Engineer: The target is Sm protein F from Opisthokonta, possibly just one domain of it: MPDFPVNPKPFLQQQIGKKVLIRLKWGLEYKGFLVSTDSYMNFQLANTEEIQDGKSNGTLGEVFIRCNNVLYLRELNEEE

The starting minibinder is: SYLLRQIERLTDEAARAVARIAARVAAGSPANDPAIDRLIEQIRQIAFEVDDYDDRVRRRYAGDPAKLRRLEELLARFREVMLPLYIALNRR

Structure prediction before any mutation:
Amino acid sequence: MPDFPVNPKPFLQQQIGKKVLIRLKWGLEYKGFLVSTDSYMNFQLANTEEIQDGKSNGTLGEVFIRCNNVLYLRELNEEE
Amino acid sequence: SYLLRQIERLTDEAARAVARIAARVAAGSPANDPAIDRLIEQIRQIAFEVDDYDDRVRRRYAGDPAKLRRLEELLARFREVMLPLYIALNRR
Repeated sequence: MPDFPVNPKPFLQQQIGKKVLIRLKWGLEYKGFLVSTDSYMNFQLANTEEIQDGKSNGTLGEVFIRCNNVLYLRELNEEE
Repeated sequence: SYLLRQIERLTDEAARAVARIAARVAAGSPANDPAIDRLIEQIRQIAFEVDDYDDRVRRRYAGDPAKLRRLEELLARFREVMLPLYIALNRR
């Protein structure tokens, strides 16, 4: 079976332990370390910063993000 | 069911939009490509519509496990269609 894009869930597993940005379809963004994901593609982040309109709303610690709110997830580079 | 079919239709539309983003990224489109931005906005609007139909199915078929199981299958497919978007955006 060709993997791309047929089996994209290993991509999510590879992100565990990495700093990611999750953008919600509502416009909010969360930057944090990906602790876990499940088969529904819900996400748990640690050391999470909430960003709204490009401005930090502060740090929230651990955050659980329900899959239906996620527009996309991407790995953050060194610039943050 | 009409409501369930709409989630399926919207999933197909999202898949096509994601494929167009992936193709533009593979072709080396610049980071600020407005066509990619418009496609992301289209996908965002589709995701809101899927949410609306999700709510309507749950209200209409409360207590109908077969319909709710089918709903979960369609929502899982929608989430799977969205994963190539994540991959494409990470490769930019």

Analyst: All structures and binding outcomes here are computed, not measured.

Engineer: How does a mutant with the binder edits Glu80Val and Tyr86Arg compare with the starting design?

Analyst: It ranks worse, so the start remains the incumbent. On binder helix 3, Tyr86 packs against target Phe11, Leu12, Val70 and Tyr72, a largely hydrophobic patch that probably suits a charged arginine poorly. Arg86 makes only glancing contacts, Val80 loses glutamate's faint touch on target Lys9, and the pose shifts.

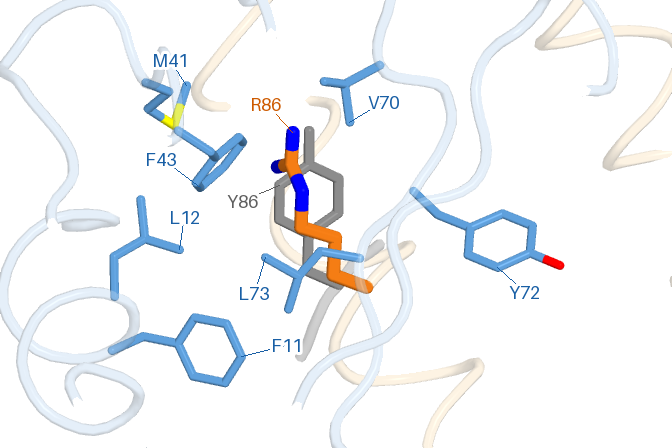
Tyr86Arg near target Phe11, Leu12, Val70 and Tyr72, with the old side chain gray, the new one orange and target residues blue. Here and below, any dashes link polar atoms that lie close in one sampled model; the text follows the consensus of the predictions, so the two can differ.

Engineer: What about Phe48Met with Arg79Glu?

Analyst: Predicted affinity is lower. On helix 2, Phe48 lies against target Lys25 and Trp26, while methionine keeps only Trp26. On helix 3, Arg79 hydrogen-bonds to the backbone of target Tyr40 and packs there and on Met41 and Cys67. The shorter glutamate gives up that bond and most of the packing.

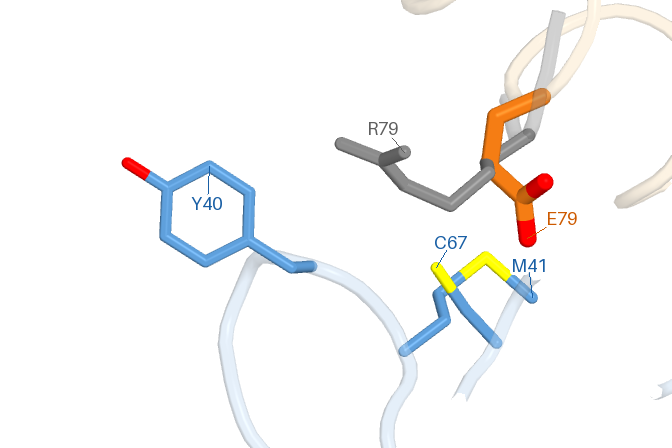
Arg79Glu with target Tyr40, Met41 and Cys67.

Engineer: And Leu83Phe with Asn90Glu, both on helix 3?

Analyst: The calculation disfavors them. Phe83 trades leucine's contacts with target Lys9 and Leu12 for Pro5, Pro8 and Phe11. Asn90 packs on target Phe11 and Arg74 and hydrogen-bonds to the Glu75 backbone. Glutamate instead puts a negative charge near that acidic residue, which likely repels it.

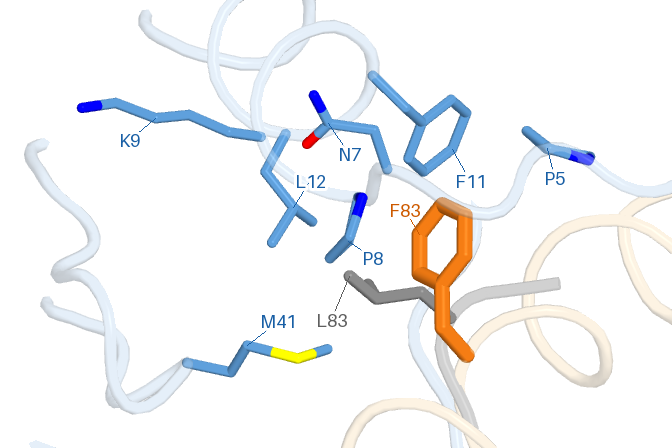
Leu83Phe among target Pro8, Lys9, Phe11, Leu12 and Met41.

Engineer: Suppose we combine Asp51Asn and Leu85Ile.

Analyst: That mutant ranks far worse and has no reliable pose. In the incumbent, Asp51 on helix 2 forms a salt bridge with target Lys25, which neutral asparagine cannot make. Leu85 on helix 3 rests on target Tyr72, where branching closer to the backbone may fit less well.

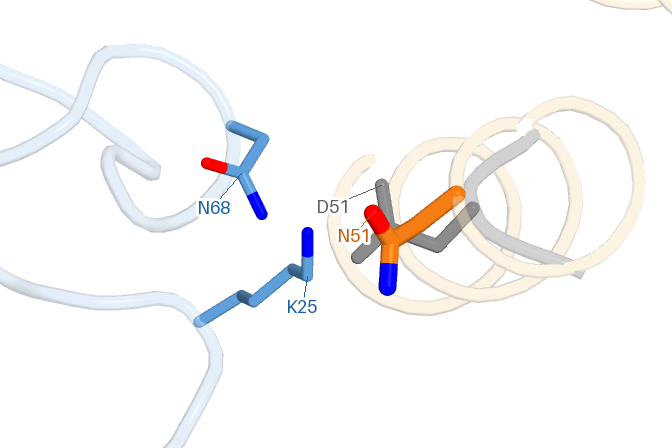
Asp51Asn, laid onto the incumbent's pose, with target Lys25 and Asn68.

Engineer: How do Ala47Glu and Leu89Asp fare?

Analyst: They are predicted to diminish binding sharply, leaving the placement uncertain. Ala47 on helix 2 only grazes target Lys25, but Leu89 on helix 3 packs on target Tyr72. A short, charged aspartate is probably a poor partner for that ring.

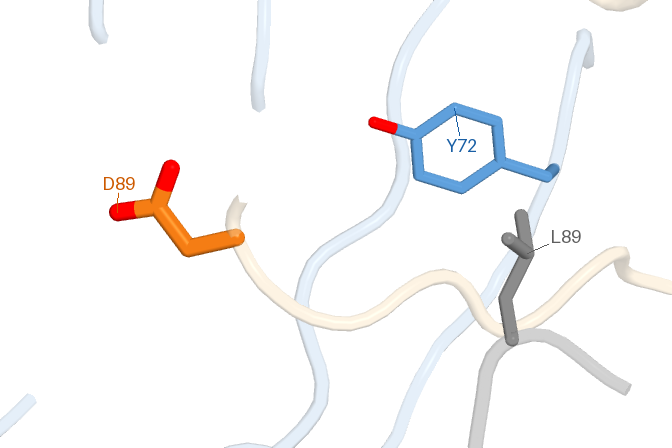
Leu89Asp beside target Tyr72.

Engineer: What happens with Glu80Ala and Tyr86Met?

Analyst: The ranking is about level, and the incumbent stays. Ala80 brushes target Met41 instead of Lys9. Met86 loses tyrosine's packing on target Phe11, Leu12 and Val70, but holds Tyr72 and adds Leu73. A long, flexible hydrophobe can apparently stand in for the ring.

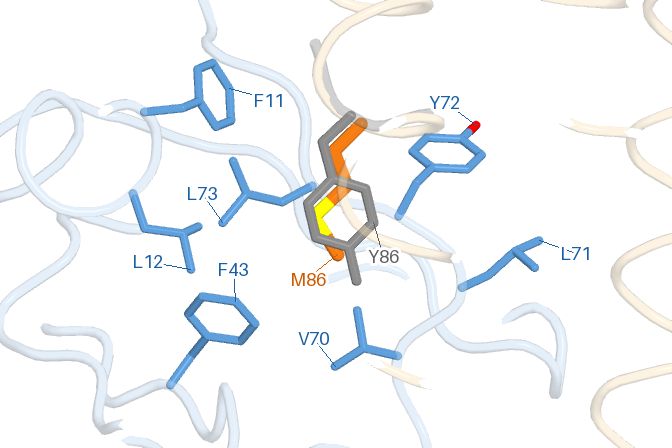
Tyr86Met with target Phe11, Leu12, Tyr72 and Leu73.

Engineer: Take Ser29Asp, in a binder loop, with Phe78His on helix 3.

Analyst: This mutant is predicted to bind better and becomes the incumbent. Neither position has lasting contact with the target before or after, so the contacts don't explain the gain.

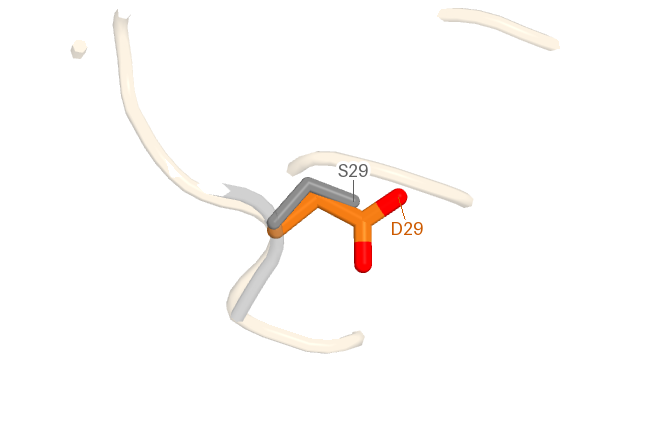
Ser29Asp, with no target residue close enough to draw.

Engineer: What do Ile43Asn and Arg79Ile do?

Analyst: Predicted affinity falls steeply, and no trustworthy pose emerges. Ile43 on helix 2 lightly touches target Leu71, a poor neighbor for polar asparagine. Isoleucine's side chain cannot replace Arg79's hydrogen bond to target Tyr40. Either edit could be responsible.

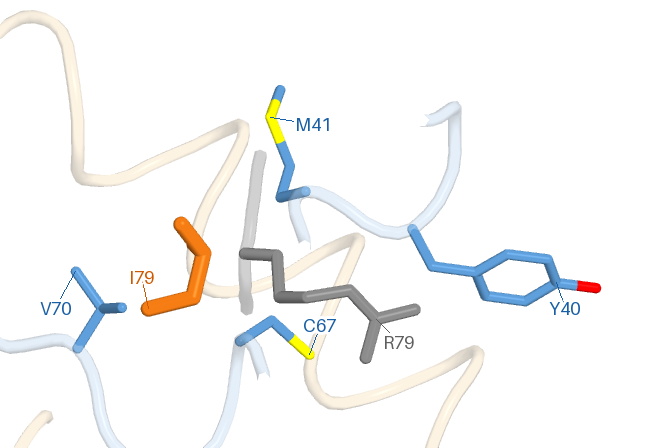
Arg79Ile with target Tyr40, Met41, Cys67 and Val70.

Engineer: And Arg44Glu with Arg79Gln?

Analyst: The pair is strongly disfavored, with no dependable placement. Arg44 on helix 2 hydrogen-bonds to the backbone of target Lys25 and packs on Lys25 and Leu71. Glutamate cannot donate that bond. Gln79 can donate one, but may be too short to reach target Tyr40.

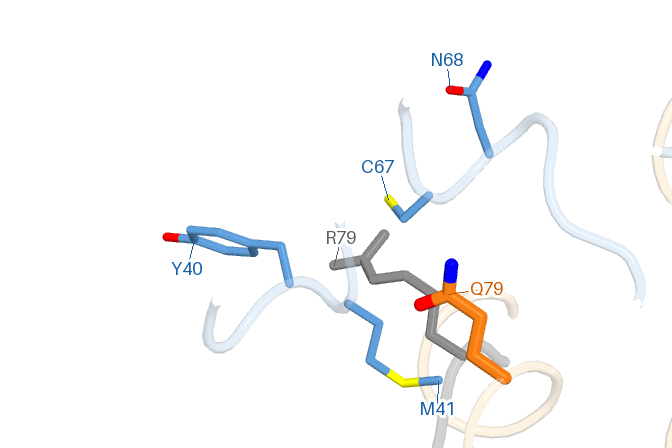
Arg79Gln with target Tyr40, Met41, Cys67 and Asn68.

Engineer: How about Ala47Ile with Ala76Lys?

Analyst: The calculation favors this mutant, which becomes the incumbent. Where alanine hardly reached target Lys25, Ile47 packs on both Lys25 and Leu71, plausibly filling a gap. Position 76 on helix 3 makes no stable contact either way. Elsewhere, binder Ile40 gains packing on target Leu71 and Glu80 forms a salt bridge with target Lys9, while Leu83 leaves target Pro8. Neither edit can be credited alone.

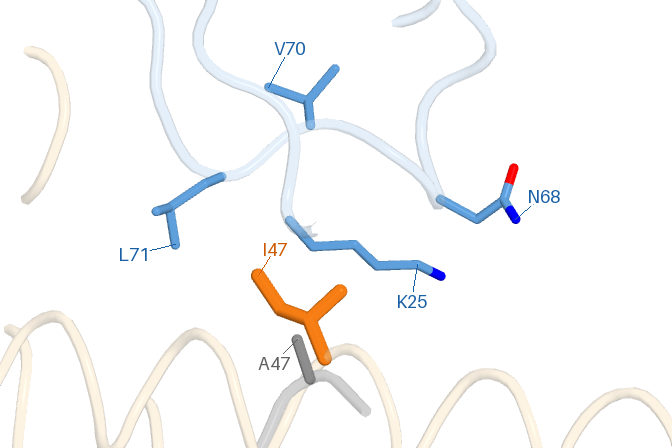
Ala47Ile with target Lys25, Asn68, Val70 and Leu71.

Engineer: What comes of Phe48Leu and Glu80Ile?

Analyst: The mutant is predicted to bind far worse. Leu48 still packs on target Lys25 and Trp26, though without an aromatic face. Ile80 loses the salt bridge and packing with target Lys9. Binder Ile47 also slips off target Leu71 and Leu83 shifts partners, so the damage may be distributed.

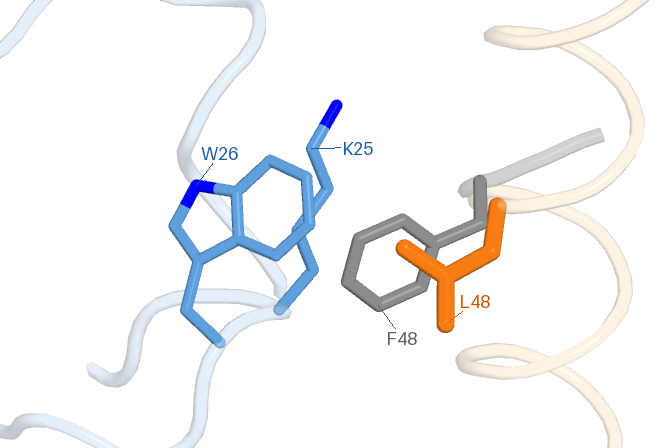
Phe48Leu against target Lys25 and Trp26.

Engineer: Consider Asp51Asn with Glu80Trp.

Analyst: It ranks far worse, without a credible pose. Asp51 now hydrogen-bonds to and packs on target Asn68, besides pairing with Lys25, while Glu80 pairs with target Lys9. The edits remove both negative charges, likely costing both salt bridges.

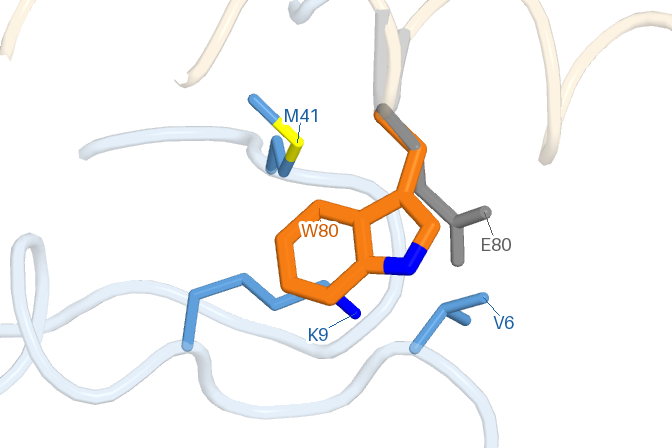
Glu80Trp, laid onto the incumbent's pose, with target Val6, Lys9 and Met41.

Engineer: And Leu83Tyr with Leu85Lys?

Analyst: Predicted affinity is much lower, and the pose is unresolved. Leu83 nestles among target Lys9, Leu12 and Met41, where tyrosine may be too bulky. Lys85 would bring a charge to the spot where leucine covers target Tyr72.

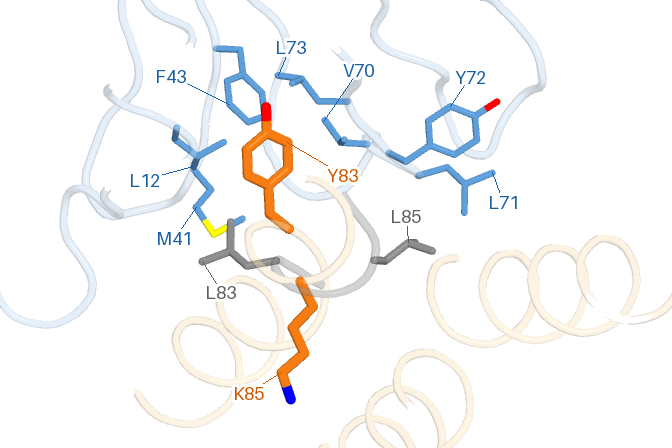
Leu83Tyr and Leu85Lys, laid onto the incumbent's pose, with target Leu12, Met41 and Tyr72.

Engineer: Where does Arg44Glu with Asn90Ser land?

Analyst: It ranks far below the incumbent, with no reliable placement. Arg44 and Asn90 hydrogen-bond to the target backbone at Lys25 and Glu75, respectively. Glutamate cannot donate the first bond, and serine may be too short for the second or for packing on target Phe11.

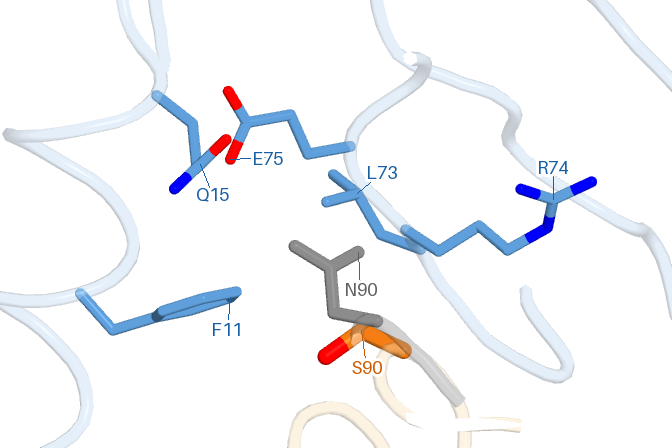
Asn90Ser with target Phe11, Arg74 and Glu75.

Engineer: What if Arg44Lys accompanies Leu83Tyr?

Analyst: The calculation strongly disfavors that and settles on no pose. Lysine keeps the charge but lacks the broad guanidinium group, so it may not reproduce Arg44's bond to target Lys25. Tyr83 could again be crowding target Leu12 and Met41, so lysine's own cost is unclear.

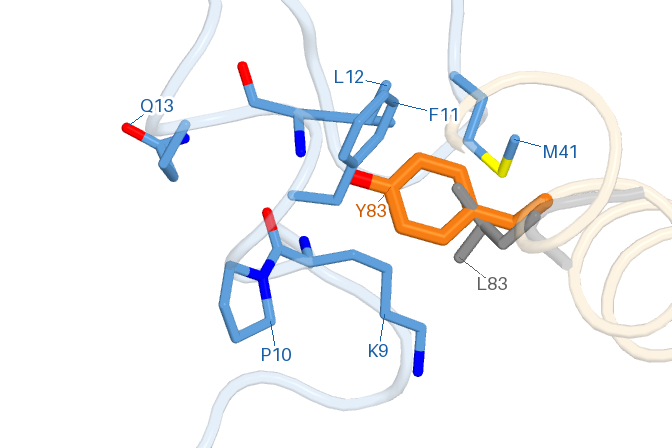
Leu83Tyr, laid onto the incumbent's pose, with target Lys9, Leu12 and Met41.

Engineer: How do Glu72Leu and Leu85Gln compare?

Analyst: They are predicted to diminish binding greatly, and the placement is uncertain. Binder Glu72 on helix 3 only skims target Tyr40, whereas Leu85 packs on target Tyr72. Polar glutamine may cover that ring less well than leucine does.

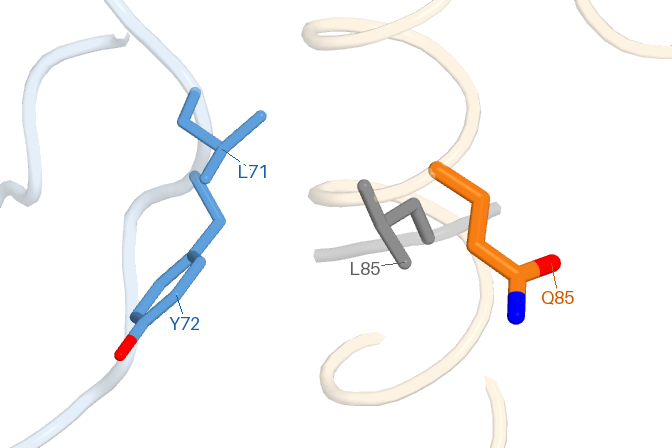
Leu85Gln with target Leu71 and Tyr72.

Engineer: And Ile47Met with Asp51Lys?

Analyst: This mutant ranks far worse and yields no convincing pose. Lys51 would face target Lys25 with a like charge instead of a salt bridge, a likely source of repulsion. Flexible methionine may also fit less snugly than Ile47 against target Lys25 and Leu71.

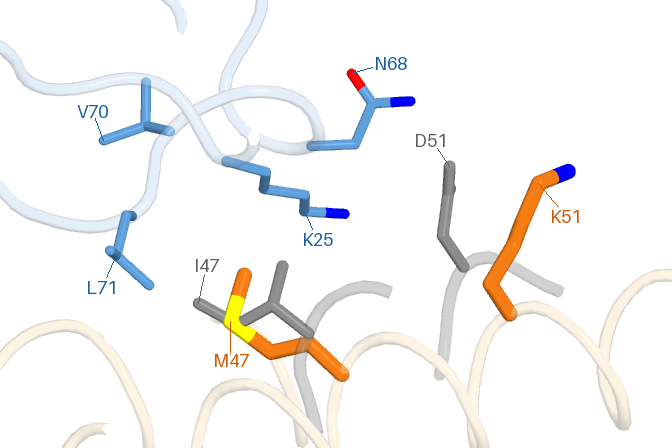
Ile47Met and Asp51Lys with target Lys25, Asn68 and Leu71.

Engineer: What about Tyr86Leu with its neighbor Ile87Leu?

Analyst: Predicted affinity drops a long way. Leu86 keeps target Tyr72 and Leu73 but loses Phe11 and Met41, while position 87 still packs on Phe11. Arg79's bond to target Tyr40 and Glu80's salt bridge with target Lys9 also vanish. Met86 was tolerated with the same partners as Leu86, so these wider losses may matter more.

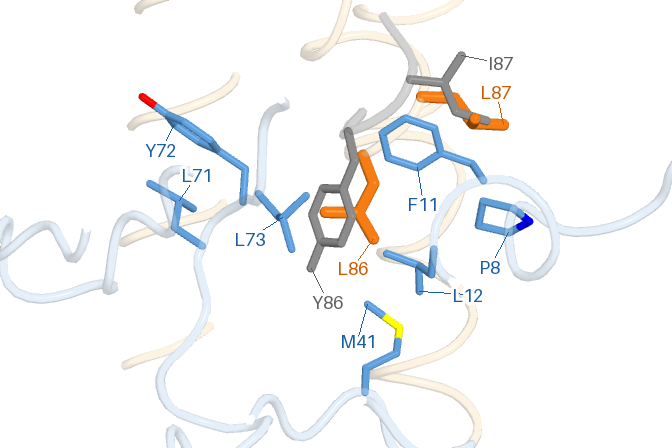
Tyr86Leu and Ile87Leu with target Phe11, Met41, Tyr72 and Leu73.

Engineer: What is the result for Arg24Leu with Met82Lys?

Analyst: The mutant ranks better and becomes the incumbent. Position 24 on helix 1 has no persistent target contact before or after. On helix 3, Met82 has none in the preceding design, and Lys82 merely brushes target Val70. Binder Glu80 even loses its packing on target Lys9, so the contacts offer little explanation.

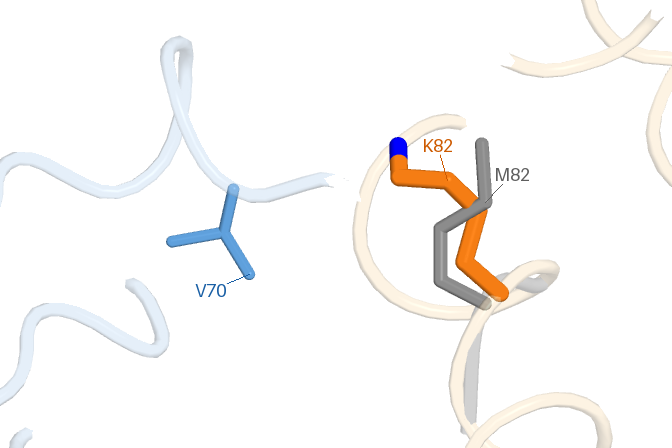
Met82Lys near target Val70.

Engineer: Which design is best overall?

Analyst: That last mutant, which ranks far better than the start and has a confidently predicted interface. It carries Arg24Leu, Ser29Asp, Ala47Ile, Ala76Lys, Phe78His and Met82Lys: SYLLRQIERLTDEAARAVARIAALVAAGDPANDPAIDRLIEQIRQIIFEVDDYDDRVRRRYAGDPAKLRRLEELLKRHREVKLPLYIALNRR

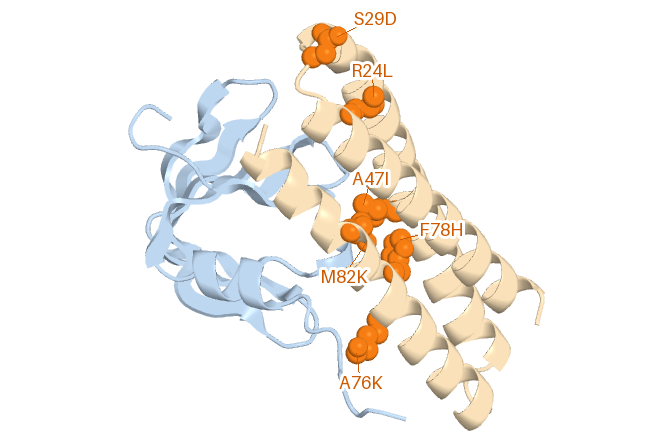
The final complex, with the target pale blue, the binder pale orange and side chains that differ from the start as orange spheres.

Engineer: So what does this target want from a binder?

Analyst: The predictions favor hydrophobic packing along two helices, anchored by polar bonds, though paired edits make each position's role an inference. On binder helix 2, they favor isoleucines at 40, 43 and 47 against target Leu71, and aromatic Phe48 against target Lys25 and Trp26. Arg44 bonds to the backbone of target Lys25, while acidic Asp51 pairs with its charge.

On helix 3, they favor Arg79 and Asn90 for hydrogen bonds to the target backbone at Tyr40 and Glu75. Leucines suit position 83, by target Pro8 and Leu12, and positions 85 and 89, on target Tyr72. Ile87 covers target Phe11. Position 86 calls for a large, mostly nonpolar side chain: tyrosine spans target Phe11, Leu12, Met41, Tyr72 and Leu73, and methionine appears tolerable.

The predictions argue against replacing those polar anchors, putting aromatics at 83, or placing charged or polar side chains at 85 and 89. They also disfavor arginine or leucine at 86, and like charges facing target Lys25 or Glu75. Every predicted gain keeps the anchors and edits positions that had little or no contact with the target.